# Reading a minibinder interface on a VOC family protein

The target was a VOC family protein from Chloroflexota: MHTGMLWFDNDPRTTLSIKIQKAMDFYNKKFGRIPDLCLVHPSMLDSGQRQVELGKLVIRPYKPVMPGHLWIGVEDQK

The starting design was an 88-residue minibinder: GKSKKELVNEIIDLKQELVRKSEEMEATPQGDKQRKVAAGYEEFKKDPGVRQQVKETLKKLPNEDLIESINFLKNLIAIVDEDLAAAQ

Folding the sequences together gives this model.
């Protein structure tokens, strides 16, 4: 969570995966890296989902991120 | 302790500060070190309707959740402050 971007997208016409895809594209342009972690508010995932994958990107619930927001970036991988 | 209104307003203020500092970071000359934190939406800064939507959503959360979000945002701002200092 040390390196990333707080992204806001509450458009009701798009799915979570579309919102994340847009954020991934923006993150790649801005940081020159492909993100591997996305944190979303638990309310944005189906009940019982603990982790979802979009290619190499891991999507996890993280309550402090807030509804309508996501955190997208790279996990510290030393 | 702080009321829900105070907690929600603090989050809005912290989000605005994060956006402003992220814009400062974007203005930093090429060749700076690592850019660690950014905020991705200017509509939050420019559109009062978006700010109001966020406020209404936050008012529905327990105060404990709002406090956790405040701490999260403060940590992000601290990281951006480090990035800005390193870019000098």
């Amino acid at each position: 969570m040390h390196t990333g971007m707080l992204w806001f997208d509450n458009d009701p016409r798009t799915t979570l995966s579309i919102k994340i895809q847009k954020a991934m594209d923006f993150y790649n342009k801005k940081f020159g890296r492909i993100p591997d972690l996305c944190l979303v508010h638990p309310s944005m995932l189906d009940s019982g989902q603990r982790q979802v994958e979009l290619g190499k990107l891991v999507i996890r619930p993280y309550k402090p991120v807030m509804p309508g927001h996501l955190w997208i970036g790279v996990e510290d991988q030393k | 302790g702080k009321s829900k209104k105070e907690l929600v307003n603090e989050i809005i203020d912290l989000k605005q500060e994060l956006v402003r500092k992220s814009e400062e970071m974007e203005a930093t000359p090429q060749g700076d070190k690592q850019r660690k934190v950014a905020a991705g939406y200017e509509e939050f800064k420019k559109d009062p309707g978006v700010r109001q939507q966020v406020k209404e959503t936050l008012k529905k959360l327990p105060n404990e959740d709002l406090i956790e979000s405040i701490n999260f945002l403060k940590n992000l701002i601290a990281i951006v402050d480090e990035d800005l200092a390193a870019a000098q």

The site combined a target strand, running from Gly4 to Phe8, with a loop from Tyr62 to Pro67. Target Lys30, Phe31, His69 and Trp71 lay nearby. The binder paired its own strand with the target's and set helices against the loop.

All structures and outcomes here came from computation, and none was measured experimentally. Every substitution was in the binder, and each variant was built on and compared with the best design so far.

## Variant 1

The substitutions were Gln34→Asp, Tyr41→Glu and Gln53→Asn. Gln34 had no stable partner, Tyr41 touched target Phe8, and Gln53 hydrogen-bonded to target Asn10.

Predicted binding was roughly preserved, and the starting design stayed. Glu41 touched target Leu6 and Phe8, while Asn53 only grazed its partner. Neither the ring nor that hydrogen bond seemed essential.

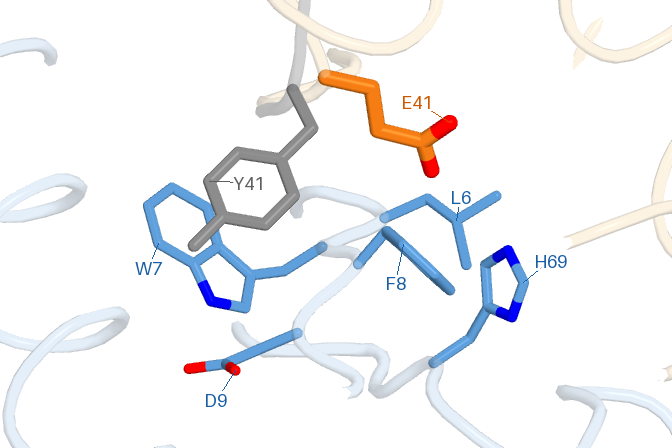
Tyr41→Glu, with the old side chain gray, the new one orange, and target residues including Leu6 and Phe8 blue. Here and below, any dashes link polar atoms that lie close in one sampled model; the discussion ignores those that don't recur across predictions.

## Variant 2

Gln53→His came with Asp65→Tyr. Gln53 had bonded to target Asn10, and Asp65, in helix 4, had formed a salt bridge with target Lys63.

Versus the starting design, this variant was predicted to bind far worse. No reliable pose emerged, so contacts could not explain the loss.

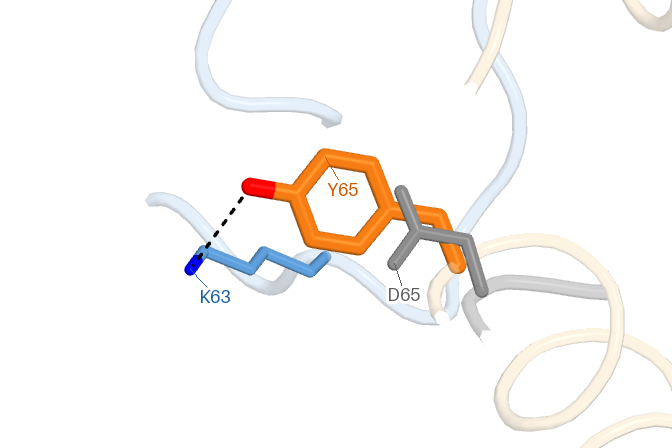
Asp65→Tyr beside target Lys63.

## Variant 3

This variant combined Lys15→Thr, Tyr41→Trp and Phe72→Val. Lys15, in helix 1, had hydrogen-bonded to target His69, and Tyr41 had touched target Phe8. Phe72, in helix 4, had covered target Met1, Tyr62, Pro64 and Val65.

The modelled grip loosened sharply. Trp41 added contacts, but Val72 lost target Tyr62 and Val65, the binder shifted, and a backbone bond to target Gly4 disappeared. Valine may have been too small to replace the ring, though its effect was not isolated.

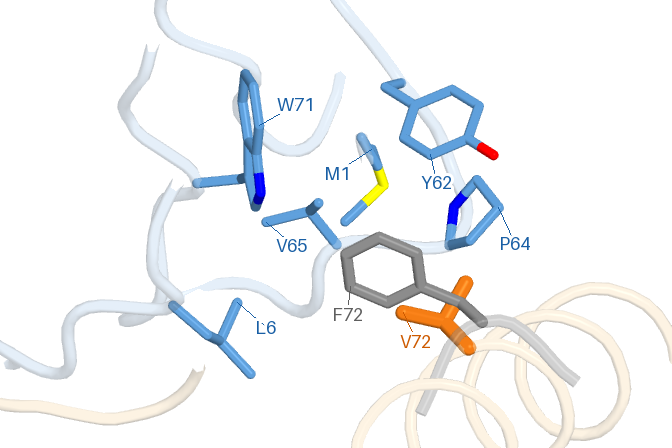
Phe72→Val among target Met1, Tyr62, Pro64 and Val65.

## Variant 4

Asp65→Tyr and Ile79→Ser both lay in helix 4. Asp65 had paired with target Lys63, while Ile79 had no lasting contact.

Computed binding was greatly diminished. Tyr65 still touched the lysine, and Ser79 brushed target His2. Losing the charge pair may have contributed, as may the bulk of tyrosine or serine's weak helix preference.

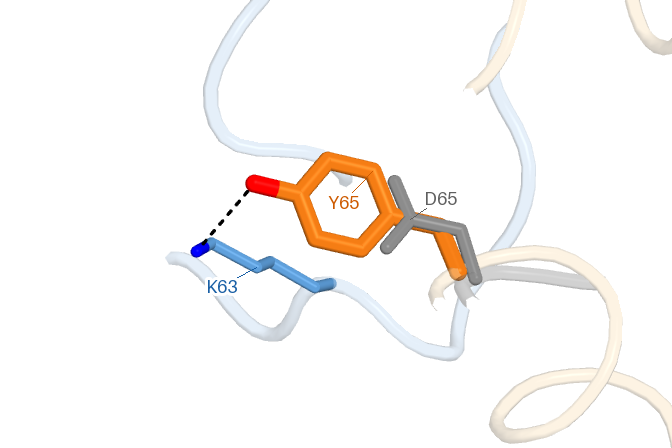
Asp65→Tyr next to target Lys63.

## Variant 5

Lys15→His, Asp65→Trp and Ile79→Tyr replaced the partners of target His69 and Lys63, along with an unengaged isoleucine.

The variant was predicted to bind worse than the starting design. His15, Trp65 and Tyr79 met target Leu6, His41 and His2, respectively. These contacts apparently did not repay the lost polar interactions, including a hydrogen bond elsewhere to target Asn10.

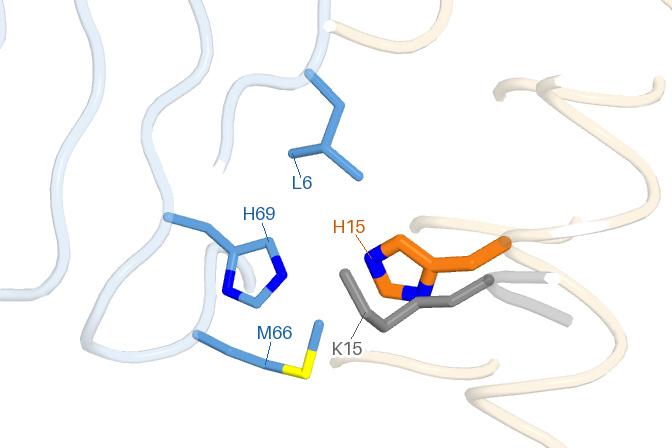
Lys15→His with target Leu6, Met66 and His69.

## Variant 6

Glu68→Ile and Phe72→Tyr changed successive turns of helix 4. Glu68 had grazed target Lys63 and Pro64, while Phe72 had spanned target Met1 and the loop.

The predicted grip loosened. Ile68 settled against target Pro64, and Tyr72 kept the loop but lost target Met1. That loss might have mattered, but the two substitutions could not be separated.

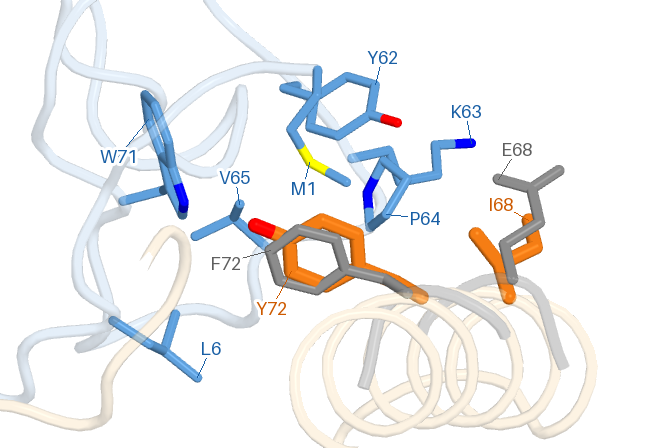
Phe72→Tyr and Glu68→Ile near target Met1, Tyr62, Lys63 and Pro64.

## Variant 7

Ser69→Trp was paired with Leu73→Met. Both original helix 4 residues had touched target Met66, and Ser69 had hydrogen-bonded to the backbone of target Pro64.

Predicted binding fell steeply. Trp69 spread across the target loop to Leu6 and His69, and Met73 reached target Leu6, but binder Lys15, Leu18 and Thr57 lost packing. The large indole probably made its contacts at the expense of others.

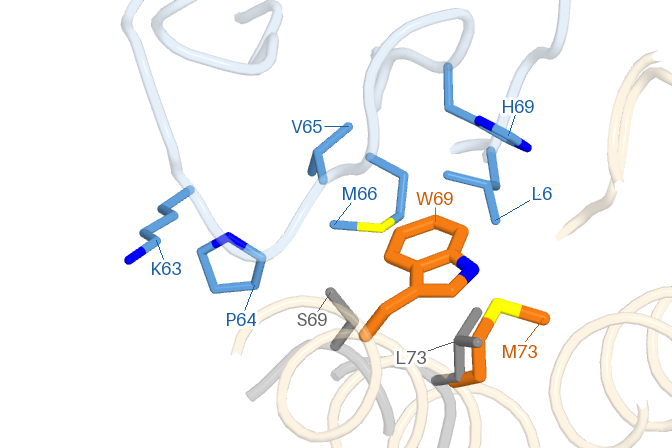
Ser69→Trp and Leu73→Met with target Leu6, Pro64, Met66 and His69.

## Variant 8

Glu68→Lys and Phe72→Lys replaced a light contact with target Lys63 and Pro64 and a broad one across the loop.

Versus the starting design, this pair was expected to bind far worse, and its placement was uncertain. Plausibly, positive charges suited neither the largely nonpolar patch nor the neighboring target Lys63.

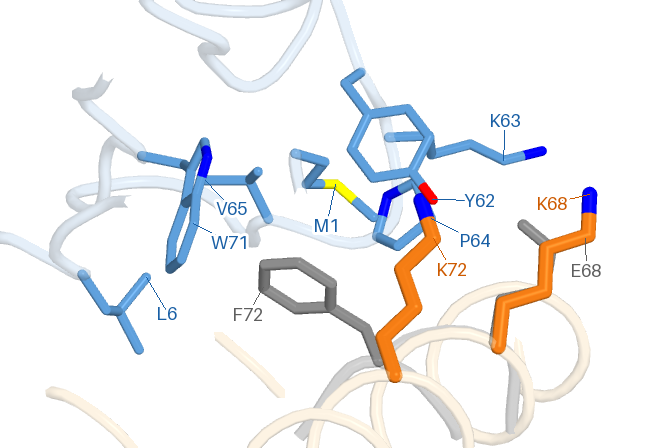
Phe72→Lys and Glu68→Lys laid onto the earlier design's pose, near target Tyr62, Lys63 and Pro64.

## Variant 9

Leu58→Asp, in helix 3, accompanied Glu68→Asp and Ser69→Lys. Leu58 and Ser69 had rested against target Met66, with Glu68 at the loop's margin.

The computed grip weakened greatly, leaving no trustworthy pose. Burying charges around a methionine would be costly, which offered a likely but untested explanation.

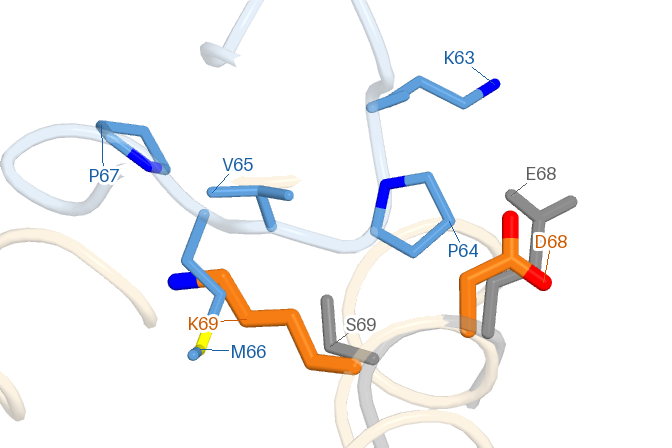
Ser69→Lys and Glu68→Asp laid onto the earlier design's pose, near target Lys63, Pro64 and Met66.

## Variant 10

Val37→Asp was combined with Phe72→Val. Val37, on the binder's strand, had touched target Trp71, and Phe72 had covered target Met1 and the loop.

Predicted binding was severely diminished, and the complex could not be modelled reliably. Removing hydrophobic surface in two places may have weakened both parts of the interface.

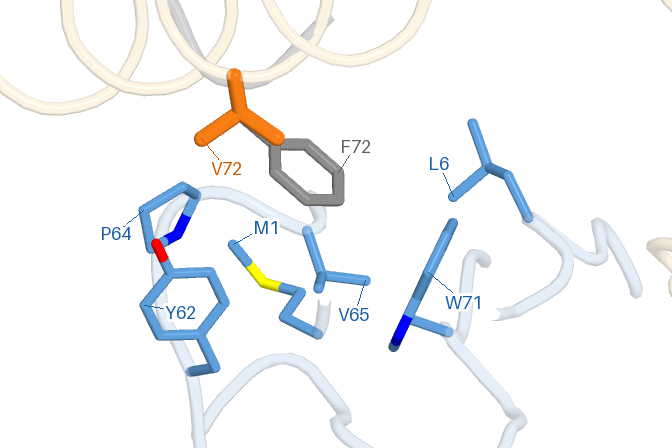
Phe72→Val laid onto the earlier design's pose, near target Tyr62, Pro64 and Trp71.

## Variant 11

The substitutions were Glu26→Leu, Tyr41→Asn and Phe72→Tyr. Glu26, in helix 1, had formed a salt bridge with target Lys30. The two rings had met target Phe8 and the patch around target Pro64, respectively.

The variant was predicted to bind about as well as the starting design, which was retained. Leu26 found target Phe31, Asn41 bonded to the backbone of target Phe8, and Tyr72 kept all of phenylalanine's partners. Tyrosine thus seemed tolerable in this setting.

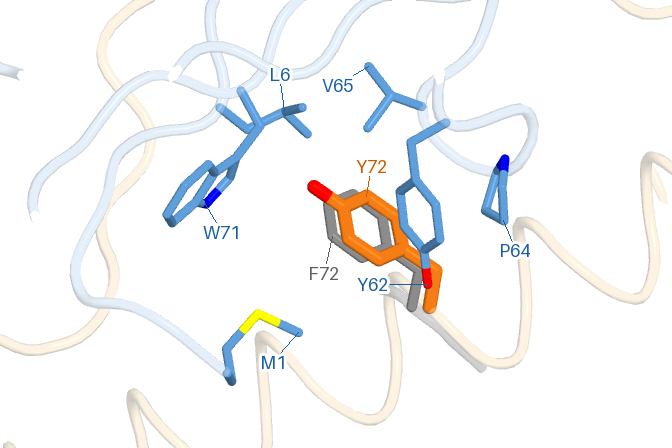
Phe72→Tyr among target Met1, Tyr62, Pro64 and Val65.

## Variant 12

Lys36→Met came with Glu68→Leu. Lys36, on the strand, had made a backbone hydrogen bond to target Gly4, while Glu68 had scarcely reached the target loop.

The modelled grip tightened, and this became the best design so far. Met36 lay against target Leu6 and Trp71, and Leu68 against target Pro64. The strand pairing rearranged, with binder Arg35 and Val37 now bonding to target Gly4. Nonpolar side chains probably suited these surfaces better than charged ones, though neither substitution could be credited alone.

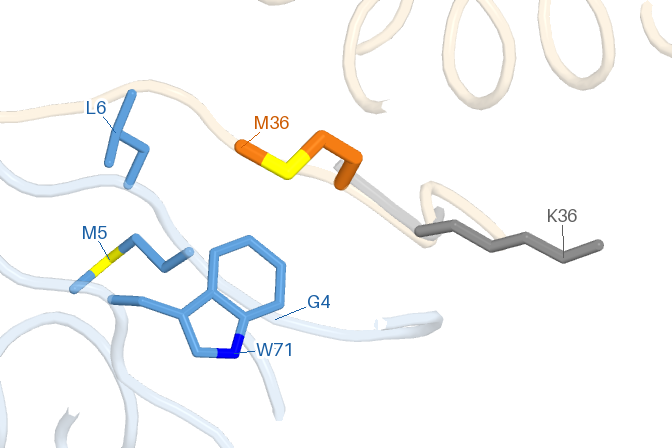
Lys36→Met near target Gly4, Leu6 and Trp71, with the old binder laid onto the new pose.

## Variant 13

Next came Lys15→Ser, Val37→Ile and Ser69→Ile. Lys15 and Ser69 had hydrogen-bonded to target His69 and Pro64, respectively. Val37 had touched target Met5, Lys30 and Phe31.

Predicted binding was enhanced, and all three were carried forward. Ile69 contacted target Pro64 and Met66, while Ile37 kept the strand pairing but lost target Lys30. Ser15 left target His69, which now hydrogen-bonded to binder Tyr41. The gain may have come from nonpolar packing on the loop, closer engagement of Tyr41, or both.

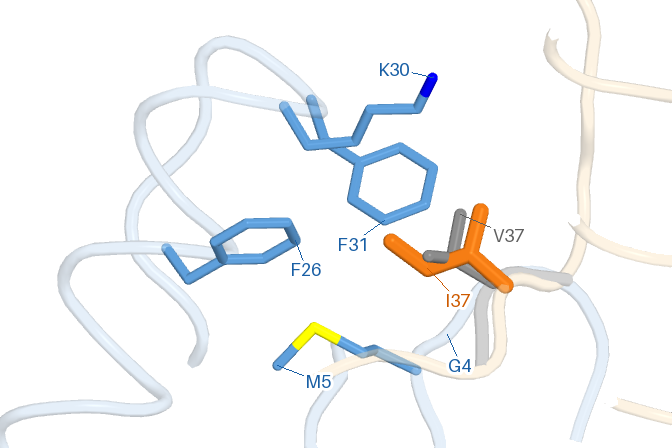
Val37→Ile with target Met5, Lys30 and Phe31.

## Variant 14

Met36→Ile and Ile37→Val altered adjacent strand positions. In the best design so far, Met36 had touched target Leu6, and Ile37 target Met5 and Phe31.

Versus that design, the variant was predicted to bind better, and both substitutions were kept. Ile36 rested on target Trp71, and the restored Val37 regained target Lys30. Both side chains were β-branched, a shape that favors strands, and this arrangement perhaps fitted the surfaces on either side more closely.

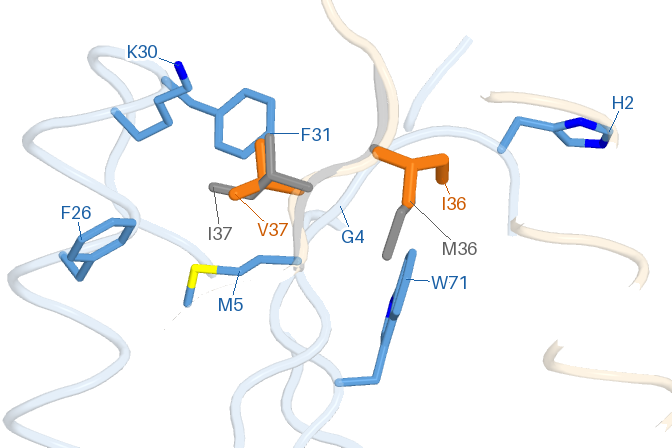
Ile37→Val and Met36→Ile with target Met5, Lys30, Phe31 and Trp71.

## Variant 15

This variant carried Arg35→Phe, Ile36→Gly and Val54→Met. Arg35 had bonded through its backbone to target Gly4, Ile36 had touched target Trp71, and Val54 target Phe8.

The predicted grip loosened markedly. Phe35 moved to target Met1 and His2, and Met54 to target Met66 and His69. Gly36 made almost no contact, and binder positions 35 and 37 lost their bonds to target Gly4. Flexible glycine may have let the strand fray.

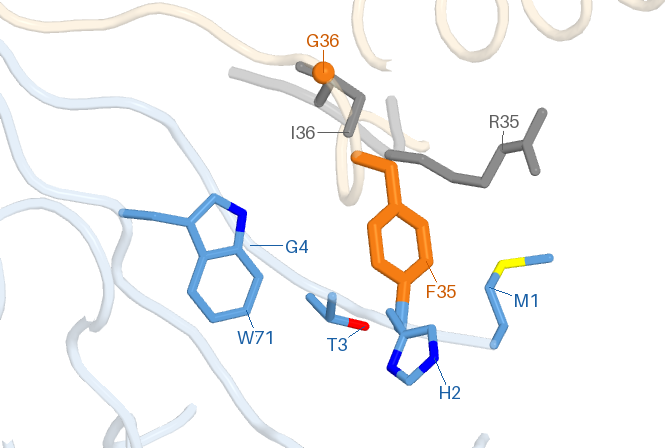
Arg35→Phe and Ile36→Gly near target Met1, His2, Gly4 and Trp71.

## Variant 16

Met25→Leu accompanied Ile69→Ser. Met25 had no regular target partner, while Ile69 had touched target Pro64 and Met66.

Computed binding was essentially preserved, and neither substitution was kept. Ser69 recovered its hydrogen bond to the backbone of target Pro64, suggesting that serine and isoleucine offered comparable solutions. Binder Asp65 lost its salt bridge, so that interaction appeared dispensable here.

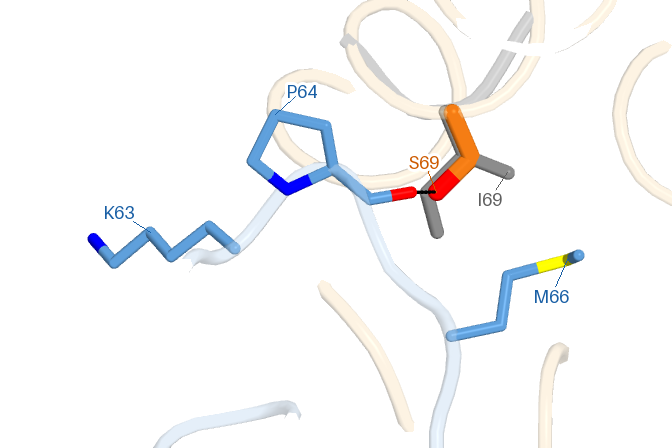
Ile69→Ser beside target Lys63, Pro64 and Met66.

## Variant 17

Asp65→Asn, Ile69→Trp and Phe72→Tyr all changed helix 4. The old residues had lined the target loop from Tyr62 to Met66, with Phe72 also reaching target Met1 and Trp71.

The variant was expected to bind far worse than the best design so far. Trp69 made broad contacts, but the salt bridge vanished, Tyr72 lost target Tyr62 and Trp71, and binder Thr57 left target Pro67. As in variant 7, crowding by tryptophan was a plausible cause.

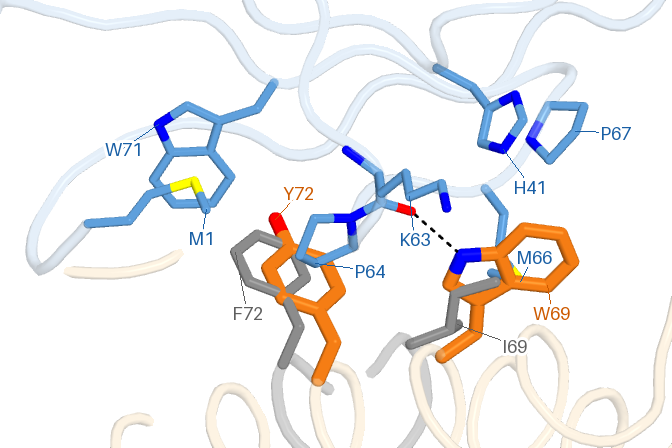
Phe72→Tyr and Ile69→Trp with target His41, Pro64, Met66 and Trp71.

## Variant 18

Glu26→Asp was paired with Phe72→Met. Glu26 had bridged to target Lys30, and Phe72 had touched target Met1, Trp71 and the loop.

The modelled grip neither tightened nor loosened appreciably, and the variant was not adopted. Asp26 maintained the salt bridge, and Met72 kept every partner except target Tyr62. A long nonpolar side chain could apparently stand in for the ring.

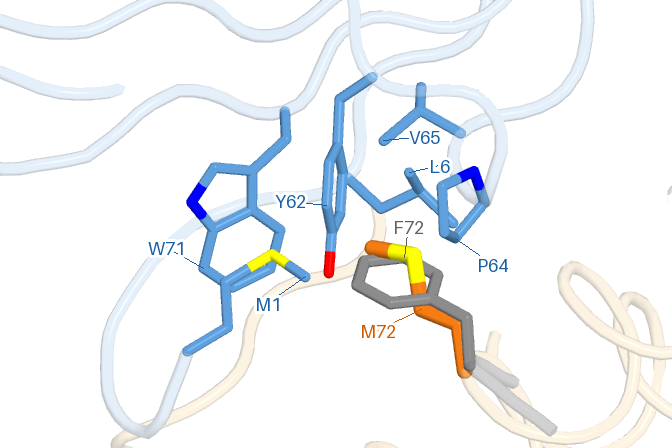
Phe72→Met among target Met1, Tyr62, Pro64, Val65 and Trp71.

## What the target wanted

Variant 14 was the best overall: GKSKKELVNEIIDLSQELVRKSEEMEATPQGDKQRIVAAGYEEFKKDPGVRQQVKETLKKLPNEDLILIINFLKNLIAIVDEDLAAAQ

It differed from the start by Lys15→Ser, Lys36→Ile, Glu68→Leu and Ser69→Ile. It was predicted to bind far better, with a confidently modelled interface.

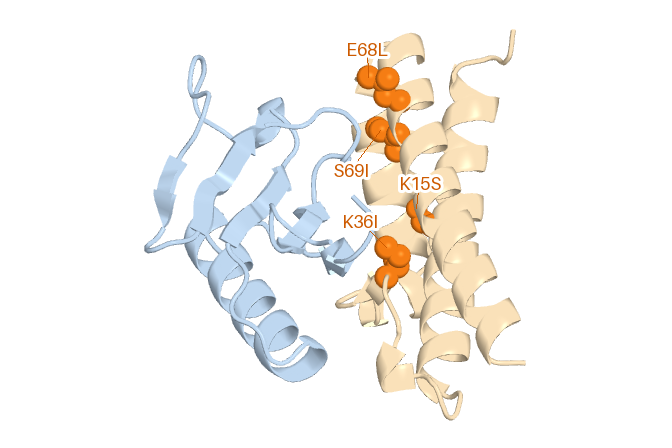
The final complex, with the target pale blue, the binder pale orange, and side chains that differ from the start as orange spheres.

The predictions favored a binder strand paired with the backbone of target Gly4, Leu6 and Phe8. Its side chains were nonpolar: Ile36 against target Trp71, Val37 against target Met5 and Phe31, and the small Ala39 against target Trp7 and Phe26. Binder Tyr41, Phe44, Val50 and Val54 surrounded target Phe8, although position 41 also accepted smaller polar residues.

Along the target loop, they favored hydrophobic cover from binder Ile11, Leu58, Leu61 and Leu68, with isoleucine or serine at 69. Position 72 suited a large nonpolar residue such as phenylalanine or methionine, while tyrosine gave mixed results. Acidic residues at 26 and 65 complemented the target's lysines, though neither salt bridge was always needed.

The predictions disfavored variants with glycine at 36, aromatics at 65, tryptophan at 69, valine at 72, or charges at 37, 58, 69 or 72. Each of these appeared alongside other substitutions, so the individual warnings remained inferences.